# A minibinder for the helical face of a TolC family protein

An aspartate sits among the leucines, isoleucines and tyrosines of a helical surface on the target, a TolC family protein from Bacteroidota. Facing it is a 92-residue minibinder. Nothing here was tested at the bench: all structures and effects on binding come from a model.

Target sequence: MLTGNTKIRIILKKRIAVFEKSAEQANENYRITKNKYDNGLATMTELLDADAAQISANVGVINAKADAALAYRKLLQTTGTLTIK

Starting binder: SEEELEVLEVYFETLLEVIDEALSRPFMSDASFRILLQNLEGLISILEVMLEQAEEDGDEELEEEIEEFLEAAQETHEEVSEDWERRRRARQ

Predicted complex (target, then binder):
Amino acid sequence: MLTGNTKIRIILKKRIAVFEKSAEQANENYRITKNKYDNGLATMTELLDADAAQISANVGVINAKADAALAYRKLLQTTGTLTIK
Amino acid sequence: SEEELEVLEVYFETLLEVIDEALSRPFMSDASFRILLQNLEGLISILEVMLEQAEEDGDEELEEEIEEFLEAAQETHEEVSEDWERRRRARQ
Repeated sequence: MLTGNTKIRIILKKRIAVFEKSAEQANENYRITKNKYDNGLATMTELLDADAAQISANVGVINAKADAALAYRKLLQTTGTLTIK
Repeated sequence: SEEELEVLEVYFETLLEVIDEALSRPFMSDASFRILLQNLEGLISILEVMLEQAEEDGDEELEEEIEEFLEAAQETHEEVSEDWERRRRARQ
């Protein structure tokens, strides 16, 4: 029981870390692309692509954290009760 | 449940930070707007299911909490939708 919960918690944390790394890369790329755009060194298309990638990545982190929190709480509920409806 | 609602409240607060920054940008892709709205719609759908369950359970305190949350999420969805519509009209 405790070993199973520990393994699941580790898996969920690793998944979040993957999303966080992707978001860090997208945030940096957006920052660089925006600066280039402001200086006439990137196109509007490049800026909009970086914008979409950054928003997608940051929302991905938020979703991964919420999914992990809900999945862990449901696991605790299942192991502790028979009245889930 | 109250614990699930707390997780969703953190989710919404964090999503609002992304939304507020995104709406401050002079240019945003249509894809970015779709992502933000899809996530708000997902939150609203979950809250609606939770509200129905709370009503069936007769838990009036939880109903009121969920209704307030649902209202805030719907207002945010409207704000993002209206901003996107304004930007699309400006392109015509």

That aspartate, D51, meets the binder's R25 and S29, in the loop between helices 1 and 2, and S32 in helix 2. Binder helix 1 runs past target I62, A66, L70 and R73, while helix 2 lies against target I55 and V59. Every mutation is in the binder, and each candidate is compared with its parent, the best design so far.

## Helix 1 and the loop

What does V18I/R25K do to the starting design?

Prediction: The modelled interface improves, and this candidate becomes the parent. In helix 1, V18 only grazes target I55, N58 and I62, whereas I18 rests against N58, V59 and I62. K25 keeps the arginine's contact with target Y30, salt bridge to D51 and hydrogen bond to Q54. Binder L15 also gains contact with target I62, and binder P26 with target K34. Fuller nonpolar packing is a likely cause, though neither mutation is tested alone.

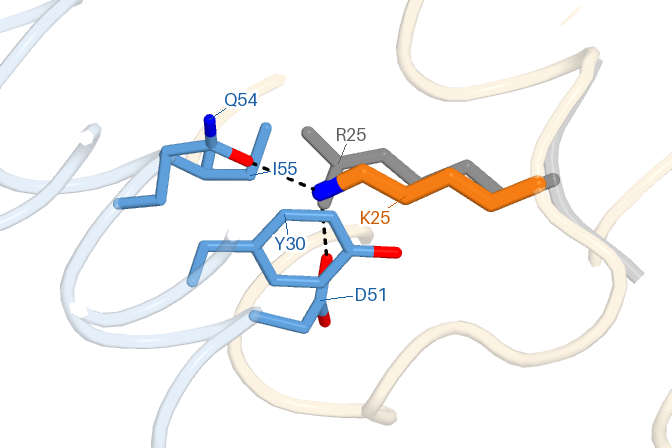
R25K is shown with the old side chain gray, the new one orange, and target Y30, D51, Q54 and I55 blue. These views use one predicted model apiece and draw its polar contacts as dashes; a bond that most other predictions lack is treated as absent in the text.

How does T14A/M28T compare with this parent?

Prediction: It ranks better, and both mutations are carried forward. A14 touches target I62 as the threonine does. In the loop, M28 lies against target D51, while T28 only skims L48 and D51. Target I55 gains contact with binder I18 and loses it with binder I35. These contacts do not clearly explain the gain.

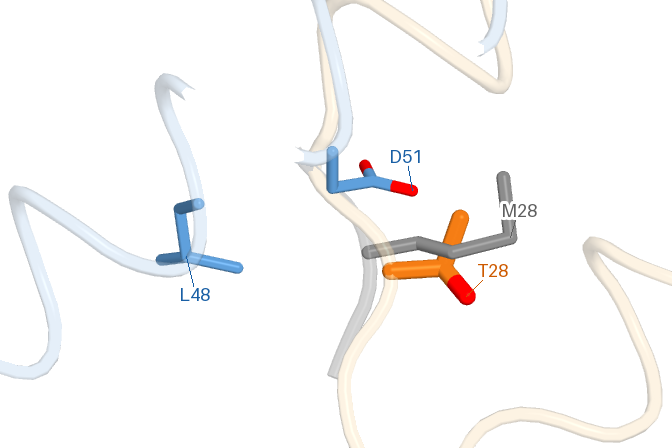
M28T is shown beside target L48 and D51.

## Along helices 1 and 2

What follows from E3K/L15Q, both in helix 1?

Prediction: The candidate comes out behind and is dropped. E3 contacts target R73 and L15 contacts target I62, but their replacements scarcely reach these partners. Binder V7 loses target A66, although binder N39 gains target V59. Lysine may be repelled by the arginine, and polar glutamine probably suits an isoleucine less well than leucine does.

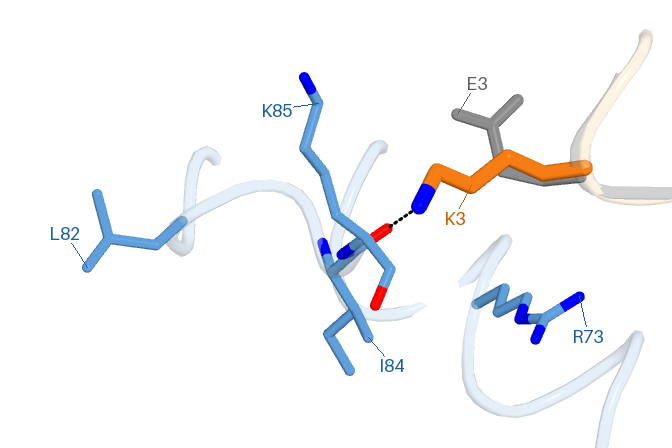
E3K is shown with target R73, L82, I84 and K85.

Where does I35M/Q53Y rank?

Prediction: It ranks far worse, so the parent stays. In the parent's helix 2, I35 sits against target S56 and V59, and Q53 has no lasting target contact. The candidate cannot be placed reliably on the target, leaving no new contacts to interpret. Flexible methionine may fit less well than branched isoleucine, but the tyrosine could also be responsible.

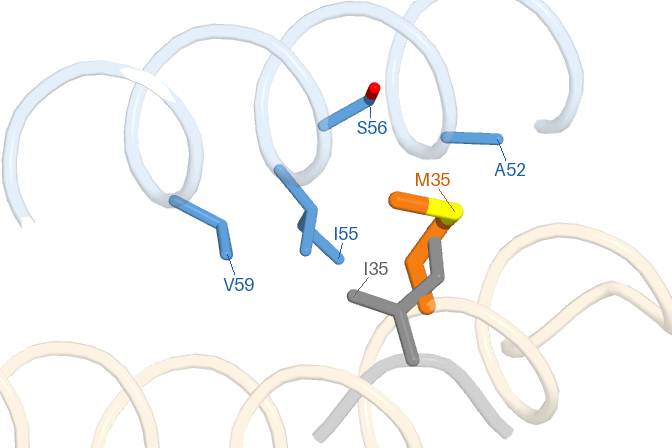
I35M is shown among target A52, I55, S56 and V59.

How does the interface respond to V7T/L15V?

Prediction: The modelled interface deteriorates, and the pair is discarded. V7 nestles among target A66, A69, L70 and R73, whereas T7 retains only L70. The shorter V15 hardly reaches target I62. A hydroxyl in a largely nonpolar patch and lost reach at position 15 are both plausible costs.

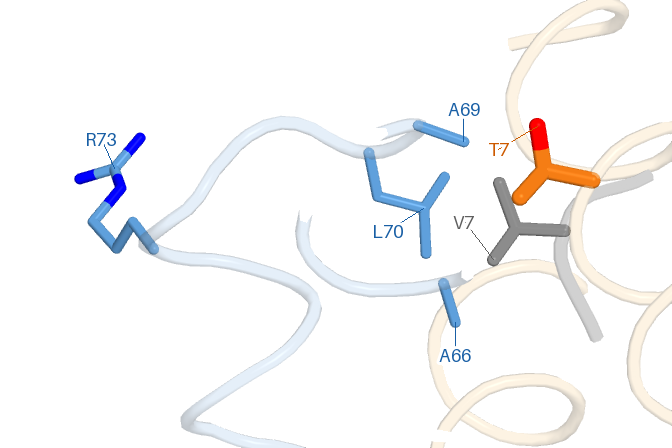
V7T is shown facing target A66, A69, L70 and R73.

## Nonpolar patches and their polar neighbours

What is the effect of V7I/F27H?

Prediction: The pair is predicted to be tolerated, ranking about level with the parent, which is retained. I7 keeps target A69 and L70 but gives up A66 and R73. In the loop, F27 leans on target Y37 and M44, and H27 on M44 and L47. Keeping a nonpolar side chain at 7 and a ring of similar size at 27 may be enough.

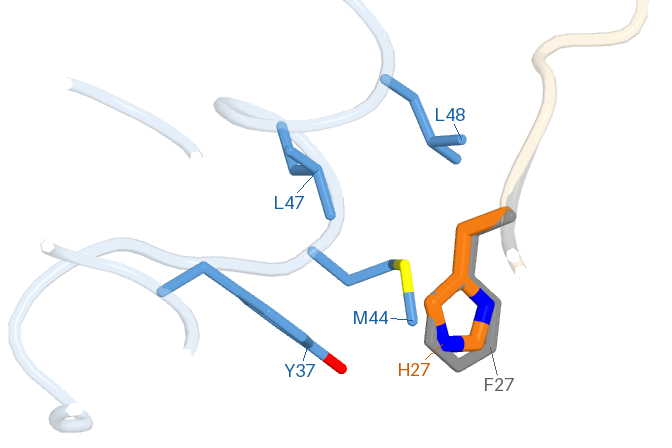
F27H is shown with target Y37, M44, L47 and L48.

How does I18T/K25R fare?

Prediction: It is inferior by the score and is set aside. I18 spans target I55, N58, V59 and I62, while T18 holds only I55, and binder L15 loses target I62. R25 keeps the lysine's interactions and adds a hydrogen bond to target Y30. The lost packing points to the smaller, polar threonine, although its effect is not isolated.

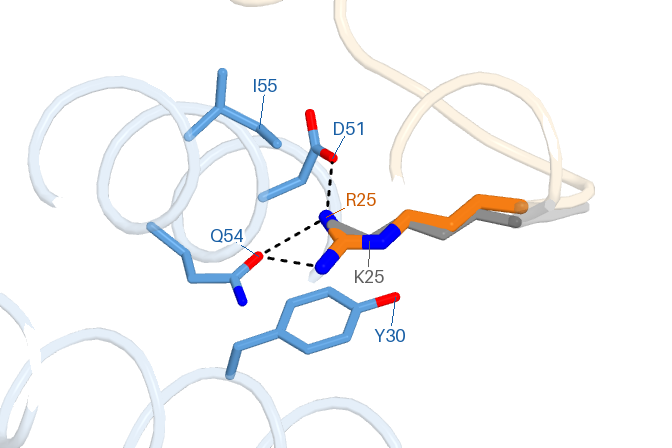
K25R is shown near target Y30, D51, Q54 and I55.

What happens with I18L/F27L?

Prediction: The ranking is essentially unchanged, and the parent stays. L18 keeps target N58 and V59 but loses I55 and I62, while binder I35 regains target I55. L27 meets target Y37 and M44 just as phenylalanine does, suggesting that this patch does not require an aromatic ring.

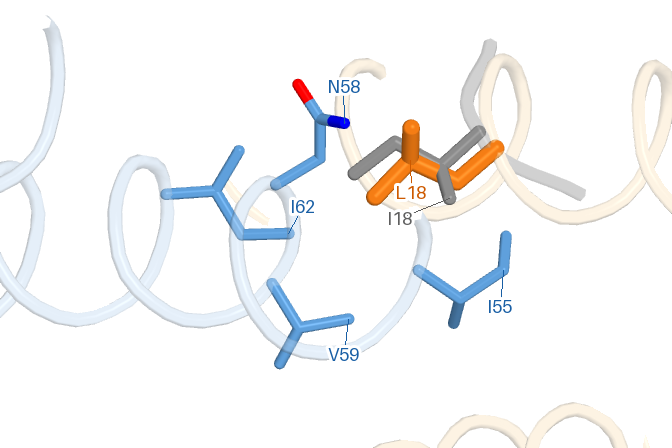
I18L is shown against target I55, N58, V59 and I62.

Where does Y11F/S29H stand against the parent?

Prediction: It comes out about even and is not adopted. In helix 1, F11 preserves the tyrosine's packing with target I62, N63 and A66, without the hydrogen bond to N63. H29 loses the serine's side-chain bond to target D51, keeps the backbone bond and the L48 contact, and adds A52. Binder E21 gains a hydrogen bond to target Q54, and binder F27 reaches target L48. Either the hydroxyls matter little or the new contacts compensate.

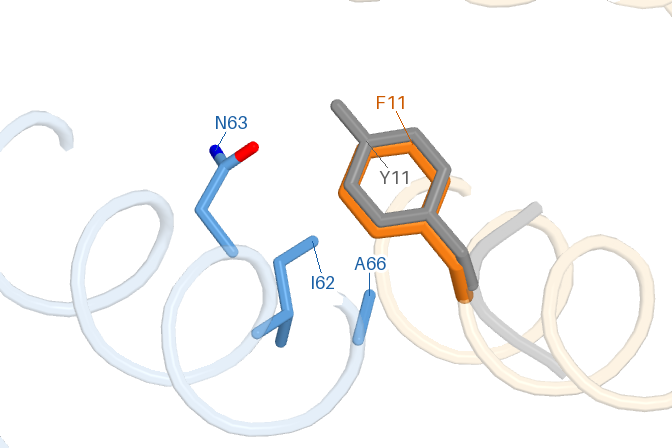
Y11F is shown beside target I62, N63 and A66.

What does the model make of L15Y/N39T?

Prediction: The pair is predicted to be damaging and is left behind. Y15 still contacts target I62 and adds a hydrogen bond to N63. In helix 2, T39 loses the asparagine's bond to that same N63 and merely brushes target V59. Binder V7 also loses target A66, so the bulky tyrosine may be disturbing how helix 1 sits.

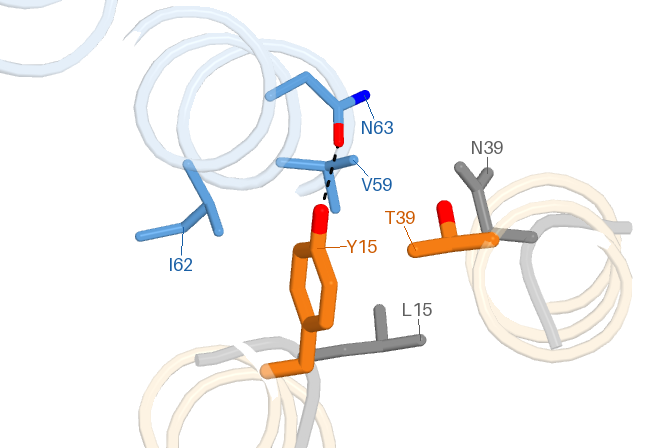
L15Y and N39T are shown with target V59, I62 and N63.

How does L15H/F27W rank?

Prediction: It falls far behind the parent and is rejected. H15 keeps target I62, adding V59 and a hydrogen bond to N63. W27 leaves target Y37 and M44 for K34, L47, D51 and a hydrogen bond to Y30. Binder N39 gains target V59, but binder V7, I18 and K25 lose their packing with target A66, I55 and Y30, respectively. The new rings seem to win contacts at the expense of the wider fit.

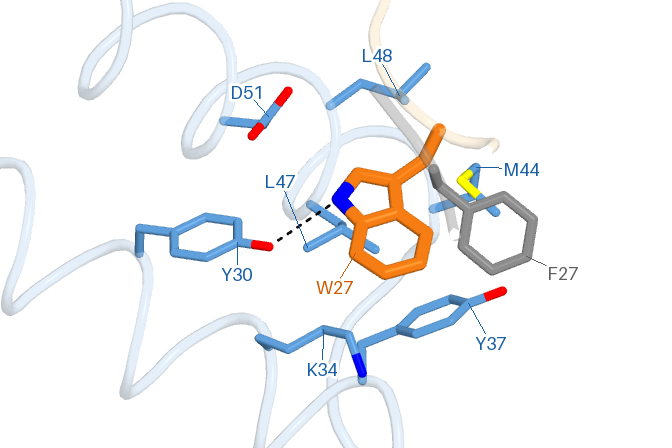
F27W is shown amid target Y30, K34, Y37, M44, L47, L48 and D51.

## The loop's flanks and the interface rim

What comes of A22K/T28H?

Prediction: The modelled interface deteriorates sharply, and the parent stands. A22, late in helix 1, only grazes target I55. K22 lies against it, forming a salt bridge with target D51 and a hydrogen bond to Q54, while binder I18 loses target I55. H28 keeps only the threonine's faint contact with D51. The added lysine may crowd a site that binder K25 already serves.

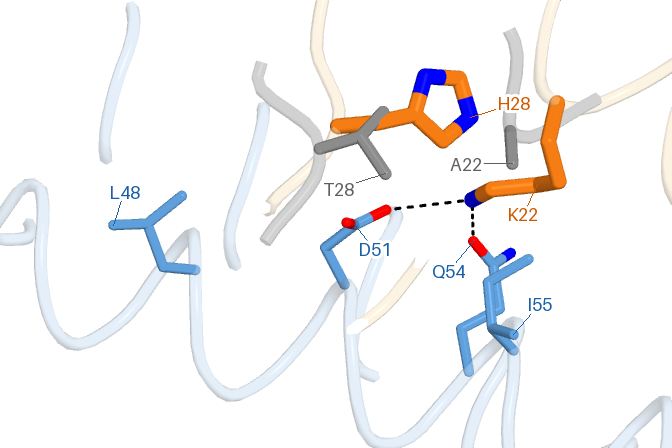
A22K and T28H are shown near target L48, D51, Q54 and I55.

How does N39S/Q53K, in helix 2, compare?

Prediction: It is about equal by the score and is not kept. S39 gives up the hydrogen bond to target N63 and just skims V59, while binder position 53 still has no lasting target partner. Binder E21 gains a hydrogen bond to target Q54. The asparagine's bond thus appears dispensable, at least in this combination.

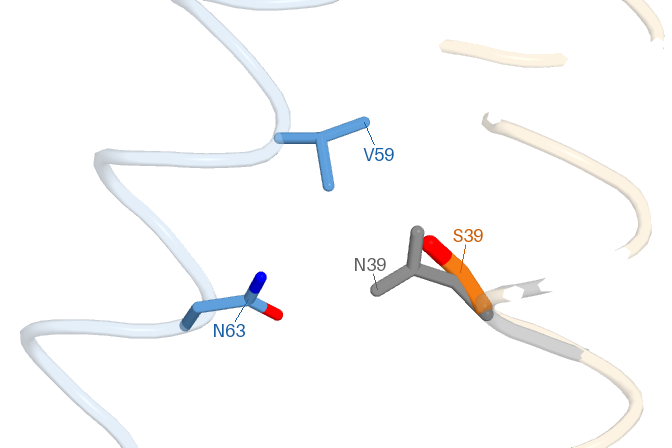
N39S is shown with target V59 and N63.

What does V7A/L36Y do?

Prediction: It is predicted to be severely damaging and is dropped. In the parent, V7 covers the patch around target A69 and L70, and L36 contacts target I55. The model finds no trustworthy arrangement for the candidate. Alanine may be too small or tyrosine too large, but no contacts can confirm either idea.

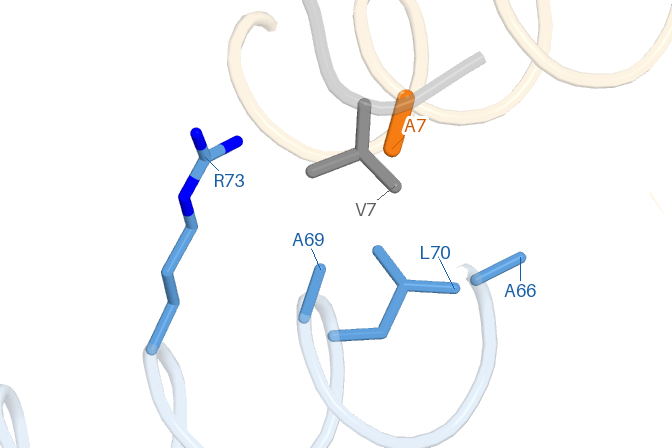
V7A is shown opposite target A66, A69, L70 and R73.

Where does E6Q/A22G land?

Prediction: It ranks far worse, leaving the parent in place. E6 and A22 make only glancing contact with target R73 and I55, respectively, and the candidate's placement is uncertain, so contacts do not explain the result. Glycine may destabilize the end of helix 1, though the lost charge at position 6 cannot be excluded.

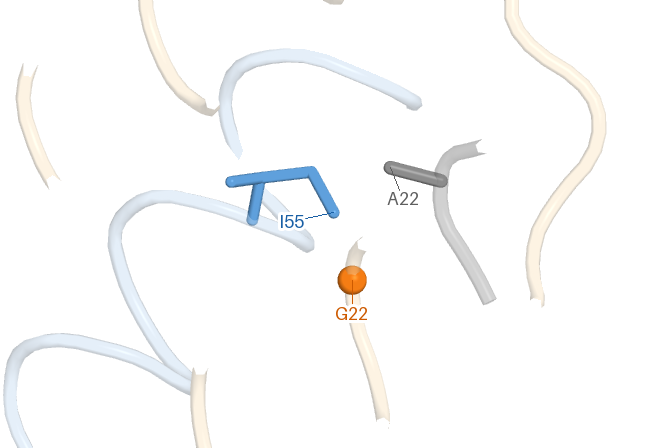
A22G is shown near target I55, with the candidate laid onto the parent's pose.

What is the outcome of S29A/E85A?

Prediction: The pair is predicted to be tolerated, with no clear change in rank, and is not carried forward. A29 loses the side-chain hydrogen bond to target D51 but keeps the backbone bond and the contact with target L48. Binder position 85, in helix 3, has no stable target contact either way. As with S29H, the serine hydroxyl looks optional.

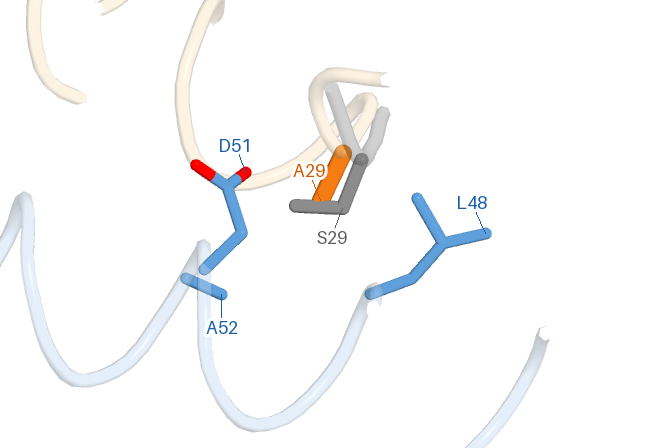
S29A is shown beside target L48, D51 and A52.

How does E6Y/L36I fare?

Prediction: It comes out roughly level in the prediction, and the parent remains. Y6 has no persistent partner, where E6 faintly touches target R73. I36 meets target I55 as leucine does, so a similarly sized aliphatic side chain seems to serve.

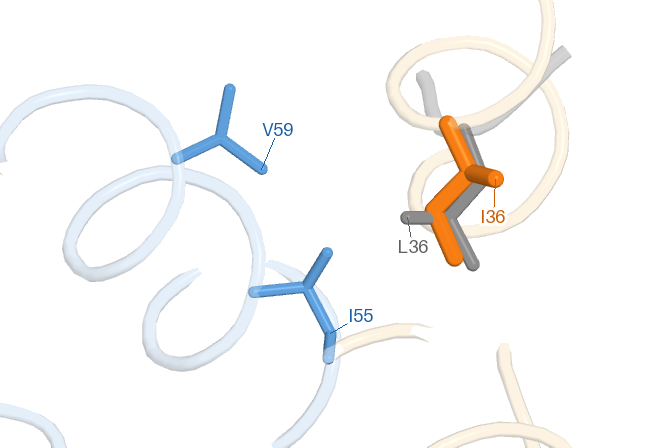
L36I is shown with target I55 and V59.

## The whole interface

The best design carries T14A/V18I/R25K/M28T. It ranks far better than the start, and its interface is predicted with confidence.

Final binder: SEEELEVLEVYFEALLEIIDEALSKPFTSDASFRILLQNLEGLISILEVMLEQAEEDGDEELEEEIEEFLEAAQETHEEVSEDWERRRRARQ

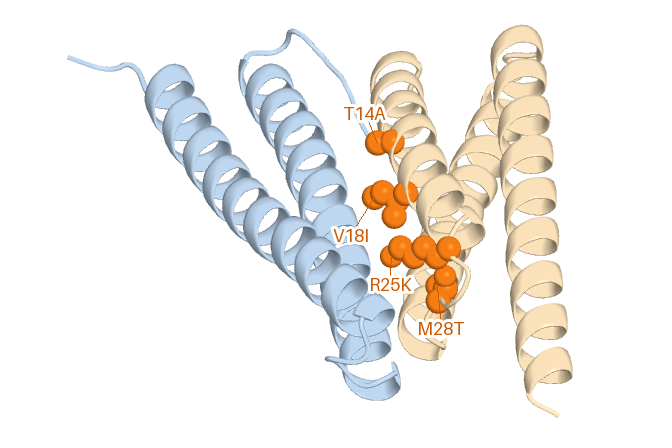
The final complex is shown with the target pale blue, the binder pale orange, and side chains that differ from the start as orange spheres.

Because the mutations come in pairs, preferences at single positions are inferences. The predictions favor a nonpolar stripe along binder helix 1: valine or isoleucine at 7 against target A69 and L70, an aromatic ring at 11 and leucine at 15 against target I62, and isoleucine or leucine at 18 over target N58 and V59. Alanine suffices at 14 and is favored at 22. On helix 2, they favor isoleucine at 35 and leucine or isoleucine at 36, covering target I55, S56 and V59.

Around target D51, the favored arrangement is a lysine salt bridge from binder position 25, a backbone hydrogen bond from 29 and a hydrogen bond from S32, which is never varied. The best design has threonine at 28, and position 27 accepts phenylalanine, leucine or histidine beside target M44.

The predictions disfavor candidates with alanine or threonine at 7, threonine at 18, lysine at 3 facing target R73, or any tested replacement of binder L15 or A22. The same holds for those with tryptophan at 27, methionine at 35 or tyrosine at 36. Overall, they favor preserving the fit of the nonpolar stripe over adding hydrogen bonds or salt bridges that disturb it.